Reshaping a nanobody loop against a cyanobacterial anti-sigma factor antagonist

A valine on one strand of this target, an anti-sigma factor antagonist from Cyanophyceae, offers a binder both a hydrophobic side chain to lean on and a backbone free to form hydrogen bonds. The binder here is a nanobody. All structures and binding outcomes are computational estimates, and none has been measured.

Target sequence: MELLILTPATQESYGQPPTTITLPMTRLDSTQVTGFKQQYEAQVAGQACHLGIDLSRVEFLDSAGLGALVACHKHVRALGGQMGLIAPRNVILRLLQMTSLDKVLMVYASSEDFANNVGT

Starting nanobody: QVQLQESGGGLVQAGGSLRLSCAASGGISSLNVVAWFRQAPGKAREFAAGIRLSGGRTDYEDSVKGRFTISRDNAKNTMYLQMNSLKPEDTAVYYCAATTIRIASRLDREDYFHYWGKGTQVTVSS

In silico complex, binder last:
Amino acid sequence: MELLILTPATQESYGQPPTTITLPMTRLDSTQVTGFKQQYEAQVAGQACHLGIDLSRVEFLDSAGLGALVACHKHVRALGGQMGLIAPRNVILRLLQMTSLDKVLMVYASSEDFANNVGT
Amino acid sequence: QVQLQESGGGLVQAGGSLRLSCAASGGISSLNVVAWFRQAPGKAREFAAGIRLSGGRTDYEDSVKGRFTISRDNAKNTMYLQMNSLKPEDTAVYYCAATTIRIASRLDREDYFHYWGKGTQVTVSS
Repeated sequence: MELLILTPATQESYGQPPTTITLPMTRLDSTQVTGFKQQYEAQVAGQACHLGIDLSRVEFLDSAGLGALVACHKHVRALGGQMGLIAPRNVILRLLQMTSLDKVLMVYASSEDFANNVGT
Repeated sequence: QVQLQESGGGLVQAGGSLRLSCAASGGISSLNVVAWFRQAPGKAREFAAGIRLSGGRTDYEDSVKGRFTISRDNAKNTMYLQMNSLKPEDTAVYYCAATTIRIASRLDREDYFHYWGKGTQVTVSS
């Protein structure tokens, strides 16, 4: 699965600039989570960075998909960065509310907004 | 569950002022943003003003900037909208809205907000 990567020009706190992974699928479920994990692990490459996950095309998450986002958050934080969700659709926002993950996962309107505001 | 109740609406002449209140109750410790939206007759509901509860940073729609001021009283769990220099175009139902989502970007997307009051009518006569 190919992912689009957008890297903002500005960096203040870390060795790598903030990076965005755009998810191409409409469903992040048990069939997709292994590939997603392999890609975000490869993207961060064991180094501290801020990582945005663009959810603009995603229409559905099941428990495996939610678990994968939490695992991504933990992985990035263990390396000293922060993870953010970019442009989630309303159904995904409501799911975050219902699961209380909205207290953990920060939401941004765009990759540019993420790059300019993450860490602040 | 979070509950929001607006008050302070009414009839006012153009050039006048009103202060709206939004009292929050329930699981309010989880809220991150509170905002006012408004809906004029026959129009879509639109953002007016919002405040982030951590740090107090505010956003305003351009048409109300300089005339409206959003504020809060943490001790009373109440958000206020001070509306000055009111115009007939400000006539609308004003809704208090809140979310538990952490938002670093602008607050003006209606779909960010999951809790809504029933609204309070503001009518500005010419």

Residues are numbered sequentially along each chain, and mutations always belong to the binder. The valine is target Val107, and the nanobody approaches it with its CDR3 loop. Binder Arg102 pairs with its backbone, while binder Ile101 and Tyr112 rest against both it and target Leu93. On one side, binder Ala104 and Ser105 reach target Tyr108, Ala109 and Asp113. On the other, binder Thr100, His114 and Tyr115 gather around target Gln97.

The first variant combines D111E and Y112W and is predicted to bind better than the start. Binder Trp112 keeps the tyrosine's contacts with target Leu93 and Val107 and extends to Ala109, while Glu111 only grazes target Asn90, which the aspartate lay against. The larger ring plausibly covers more hydrophobic surface, though neither mutation is tested alone. This becomes the running best.

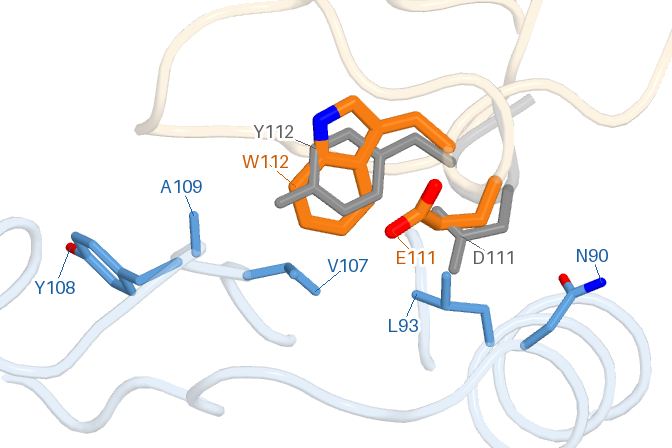
Y112W and D111E are shown near target Asn90, Leu93, Val107 and Ala109, with old side chains gray, new ones orange and target residues blue. In every panel, a dashed line is a polar contact in that particular model; the text counts only contacts that most of the models share.

Adding S105V and R109K gives a predicted loss. In the running best, binder Ser105 hydrogen-bonds to target Asp113 and the backbone of target Ala109, a residue that binder Arg109 also touches. Valine has no hydroxyl for those bonds, but the variant cannot be placed reliably on the target, and either mutation could be responsible.

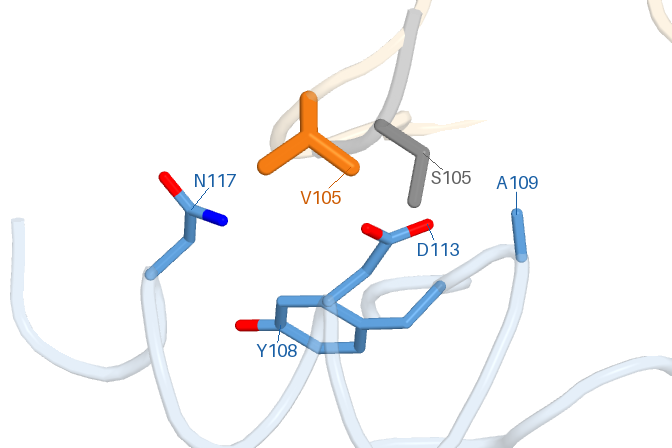
S105V is shown beside target Ala109 and Asp113.

With I101L, I103V and S105I, the modelled interaction gets much weaker. Beforehand, binder Ile101 sits against target Leu93 and Val107, and Ile103 brushes target Met106 and Val107. Both stay hydrophobic, whereas position 105 loses its hydroxyl. No dependable structure emerges to help separate these effects.

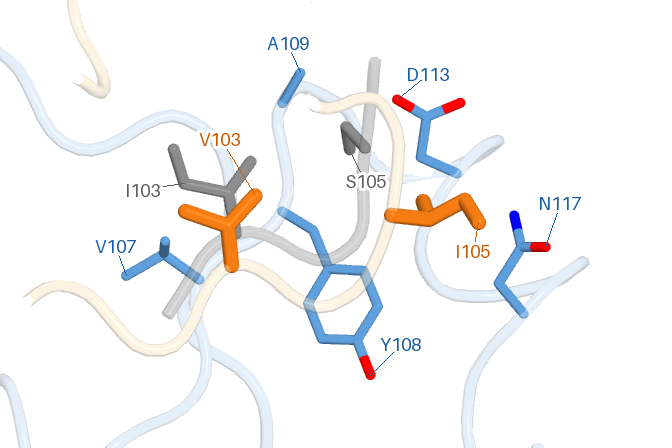
S105I and I103V appear with target Val107, Ala109 and Asp113.

T100S with S105R brings a large predicted loss. Serine could in principle keep the hydrogen bond from binder Thr100 to target Asp102, while arginine is far longer than the serine it replaces. The binding geometry is uncertain, but any attraction to target Asp113 seems insufficient to rescue the pair.

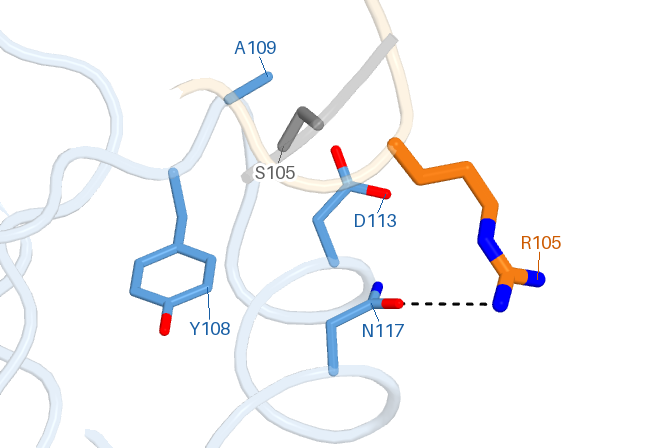
S105R is drawn near target Asp113 and Asn117.

S105L alone is also predicted to bind far worse. This isolates binder position 105, where one mutation is enough to leave the complex without a credible arrangement. Leucine probably adds too much bulk, removes needed hydrogen bonds to target Ala109 and Asp113, or both.

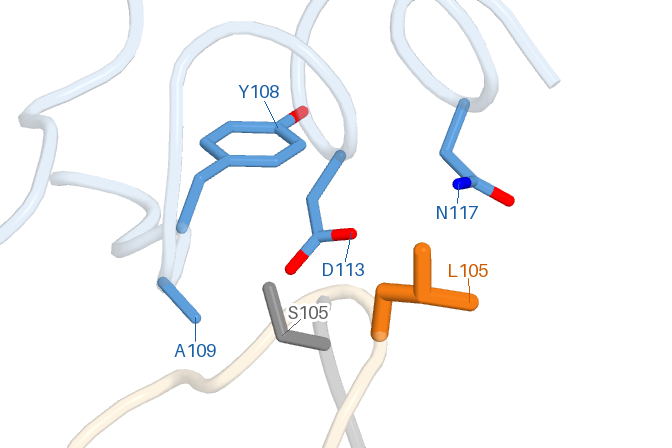
S105L is shown among target Tyr108, Ala109 and Asp113.

I101K makes the modelled interaction much weaker. It puts a charge where binder Ile101 meets the nonpolar side chains of target Leu93 and Val107. The cost of removing water from that charge is a likely cause, although the lysine's actual position is unresolved.

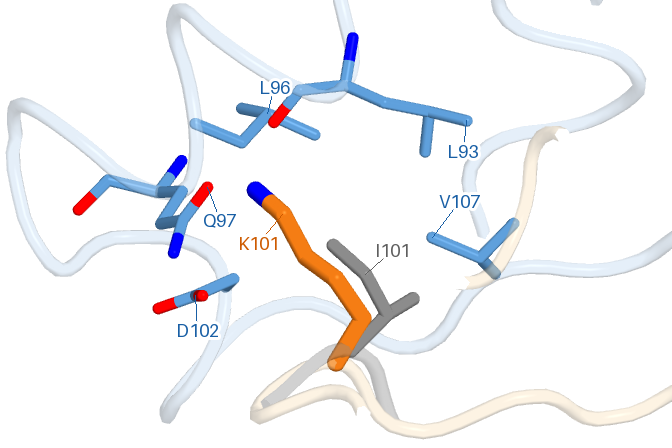
I101K is laid onto the earlier design's pose beside target Leu93 and Val107.

H114S leaves predicted binding about the same. Binder Ser114 keeps a hydrogen bond to target Gln97 but lacks the ring's packing. That glutamine also loses its bond to binder Tyr115, while gaining one to Thr100 and a contact with Ile101. These exchanges may cancel, and the running best keeps His114.

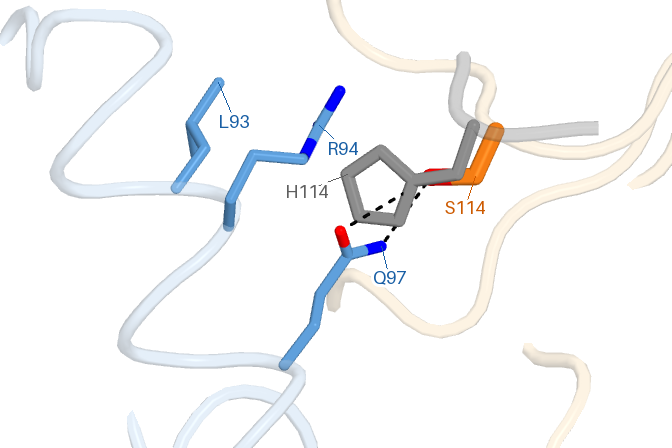
H114S appears with target Leu93, Arg94 and Gln97.

For R102Q, the result is a predicted loss. Binder Arg102 lies along target Lys103 and Met106 and pairs with the backbone of target Val107. Glutamine could make the same backbone bond, which suggests that the side chain matters too, but there is no trustworthy structure to show how.

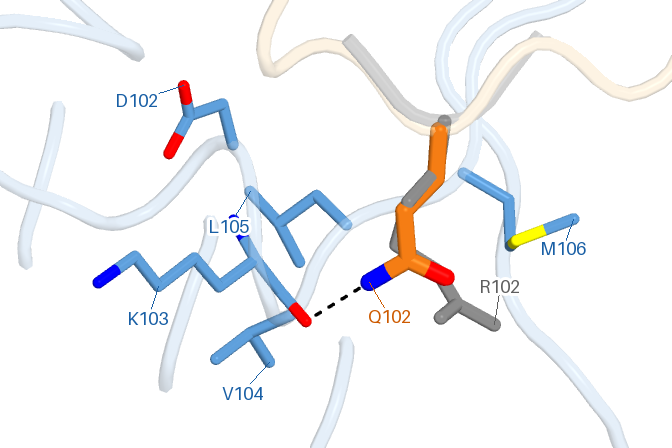
R102Q is shown near target Lys103 and Met106.

The variant carrying A104L, S105E and R109S is predicted to bind far worse. It enlarges binder Ala104 against target Met106 and Tyr108, replaces the Ser105 hydroxyl with an acid beside target Asp113, and shortens the arginine that touches target Ala109. Repulsion between the acids may contribute, though the variant has no well-defined placement.

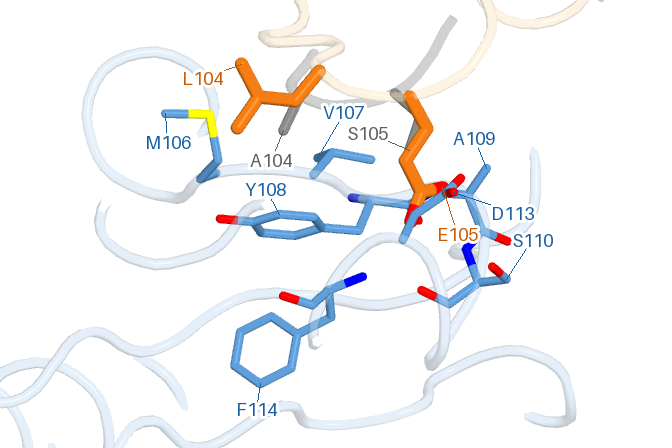
S105E and A104L are overlaid on the earlier design's pose near target Met106, Tyr108 and Asp113.

I101L by itself gives a predicted gain and joins the running best. Binder Leu101 stays against target Leu93 but gives up target Val107, which binder Ile103 now contacts more fully. Moving the side chain's branch one carbon outward may let these neighbours share the surface better. The earlier loss with I101L, I103V and S105I therefore probably comes from the other mutations or the combination.

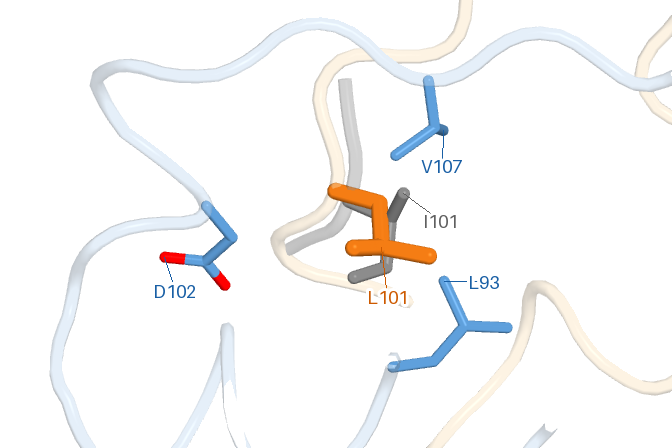
I101L is drawn with target Leu93, Asp102 and Val107.

At the same position, L101V produces a large predicted loss. Valine may be too short to reach target Leu93 well, although the complex cannot be modelled with confidence. Taken with isoleucine and lysine, this suggests that binder position 101 depends on reach and shape as well as nonpolar character.

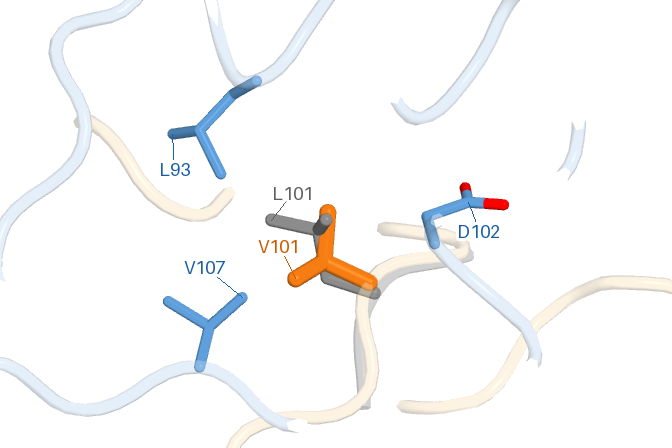
L101V is shown beside target Leu93 and Val107.

The modelled interaction gets much weaker with I103L. Binder Leu103 only skims target Val107, and target Ala109 loses its hydrogen bond to binder Ser105 and its packing with binder Ser105 and Arg109. The changed branching seems to disturb the adjoining stretch of loop. The same isoleucine-to-leucine swap can thus have opposite effects two residues apart.

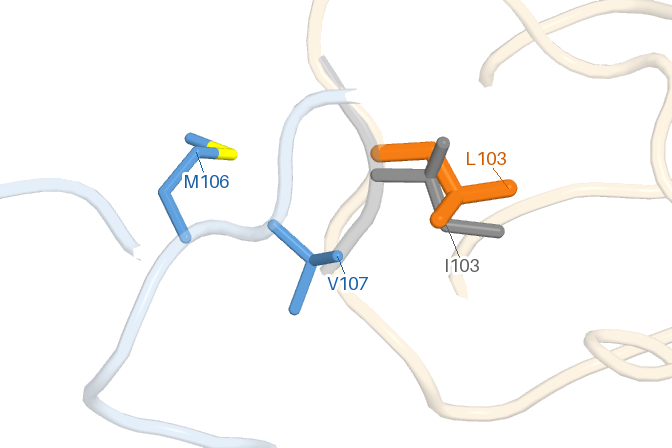
I103L appears next to target Met106 and Val107.

A104E is predicted to bind worse. Like alanine, binder Glu104 touches target Met106 and Tyr108 and pairs with the backbone of target Val107, so the contacts do not explain the result. A charge against this largely nonpolar surface is one possible cost.

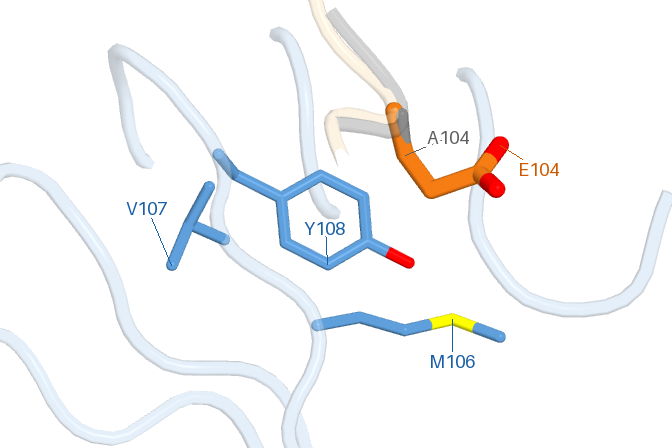
A104E is shown with target Met106, Val107 and Tyr108.

Together, R102N, A104Q and H114S give a large predicted gain and enter the running best. Binder Asn102 gives up arginine's hydrogen bonds to the backbone of target Lys103 and Val104, but still touches target Met106 and pairs with Val107. Binder Gln104 keeps alanine's contacts and adds a backbone hydrogen bond with target Asn117, without glutamate's charge. Binder Ser114 bonds to target Gln97, now joined by binder Thr100, and binder Glu111 gains a backbone hydrogen bond with target Arg94. The wider polar network may explain the result. H114S was neutral alone in an earlier design, and no single mutation can take the credit.

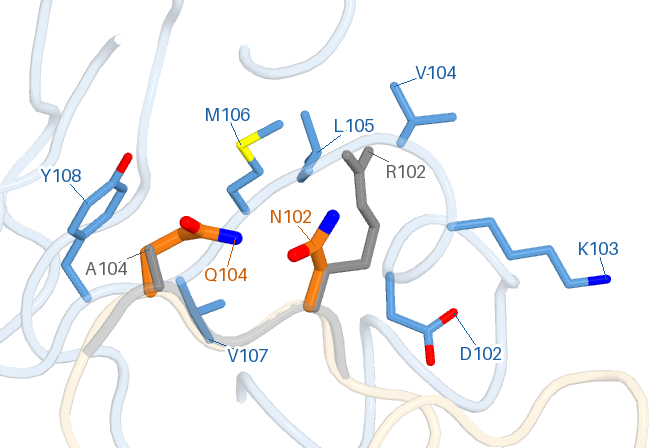
R102N and A104Q are drawn along target Lys103, Met106, Val107 and Tyr108.

Pairing S105M with W112F leads to a large predicted loss. Methionine removes the hydroxyl of binder Ser105, and phenylalanine offers less surface than tryptophan to target Leu93, Val107 and Ala109. Either could matter, and no reliable complex is available to distinguish them.

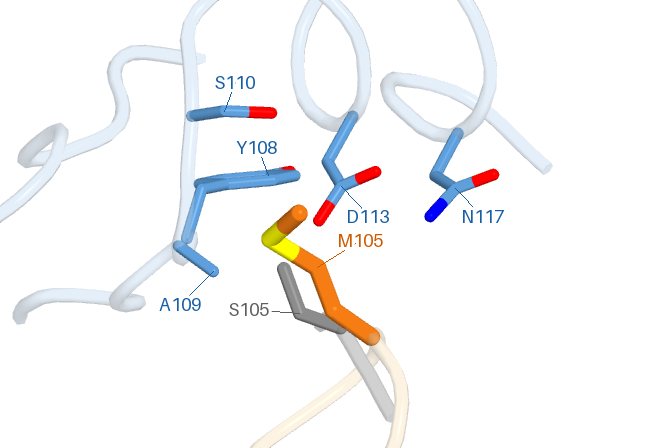
S105M is superimposed on the earlier design's pose near target Ala109 and Asp113.

With S30N, S105A and S114N, the nanobody is predicted to bind far worse. Binder Ser30, in CDR1, only brushes target Lys103 beforehand, while Ser114 bonds to target Gln97. Alanine is too small to crowd position 105, which hints that the hydroxyl itself matters. The accompanying mutations and an uncertain geometry keep that inference tentative.

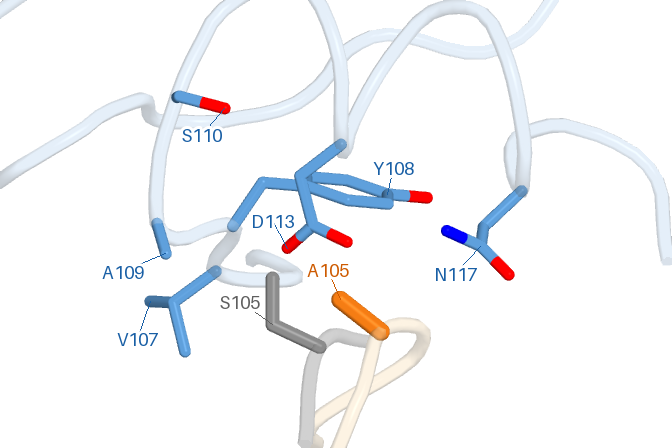
S105A is shown beside target Tyr108, Ala109 and Asp113.

S30K, T100R and S114K make the modelled interaction much weaker. Binder Arg100 forms a salt bridge with target Asp102 and hydrogen-bonds to target Ser100 and the Gln97 backbone, but also approaches the positive charge of target Lys103. Binder Lys114 touches target Gln97 without serine's hydrogen bond, and binder Lys30 remains peripheral. Repulsion and the lost bond may outweigh the new salt bridge.

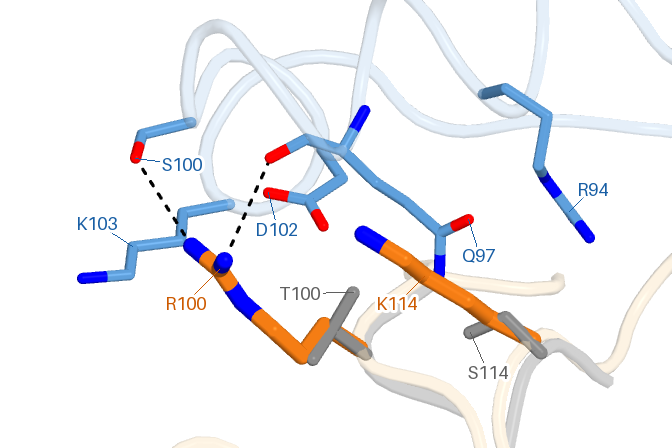
T100R and S114K appear with target Gln97, Asp102 and Lys103.

The best design overall carries I101L, R102N, A104Q, D111E, Y112W and H114S, and is predicted to bind far better than the start, with a confidently modelled interface.

Final nanobody: QVQLQESGGGLVQAGGSLRLSCAASGGISSLNVVAWFRQAPGKAREFAAGIRLSGGRTDYEDSVKGRFTISRDNAKNTMYLQMNSLKPEDTAVYYCAATTLNIQSRLDREEWFSYWGKGTQVTVSS

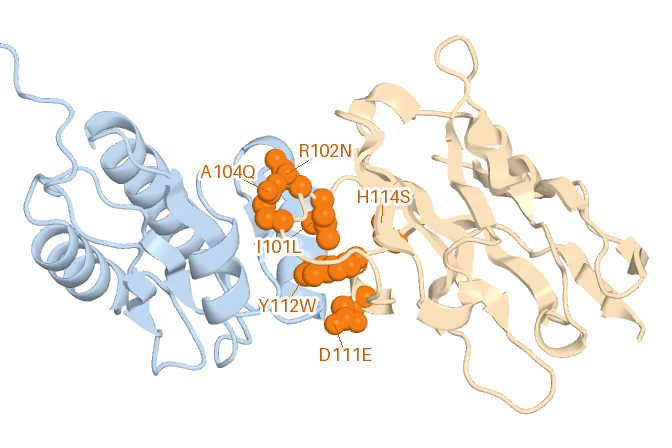
The whole final complex is shown with the target pale blue, the binder pale orange and side chains that differ from the start as orange spheres.

Against this target, the predictions favor a CDR3 that pairs with the backbone of target Val107 through binder positions 102 and 104, with asparagine and glutamine there in the best combination. They favor closely fitted hydrophobic side chains over target Leu93, Val107 and Ala109, supplied by binder Leu101, Ile103 and Trp112, the last introduced alongside Glu111. At the edges they favor small hydroxyl side chains: binder Thr100 and Ser114 toward target Gln97, where His114 also serves, and especially binder Ser105 toward target Ala109 and Asp113, since every variant replacing it shows a predicted loss. They argue against lysine or valine at binder position 101, glutamine at 102, leucine at 103, glutamate at 104, and adding several positive charges near target Gln97 and Lys103.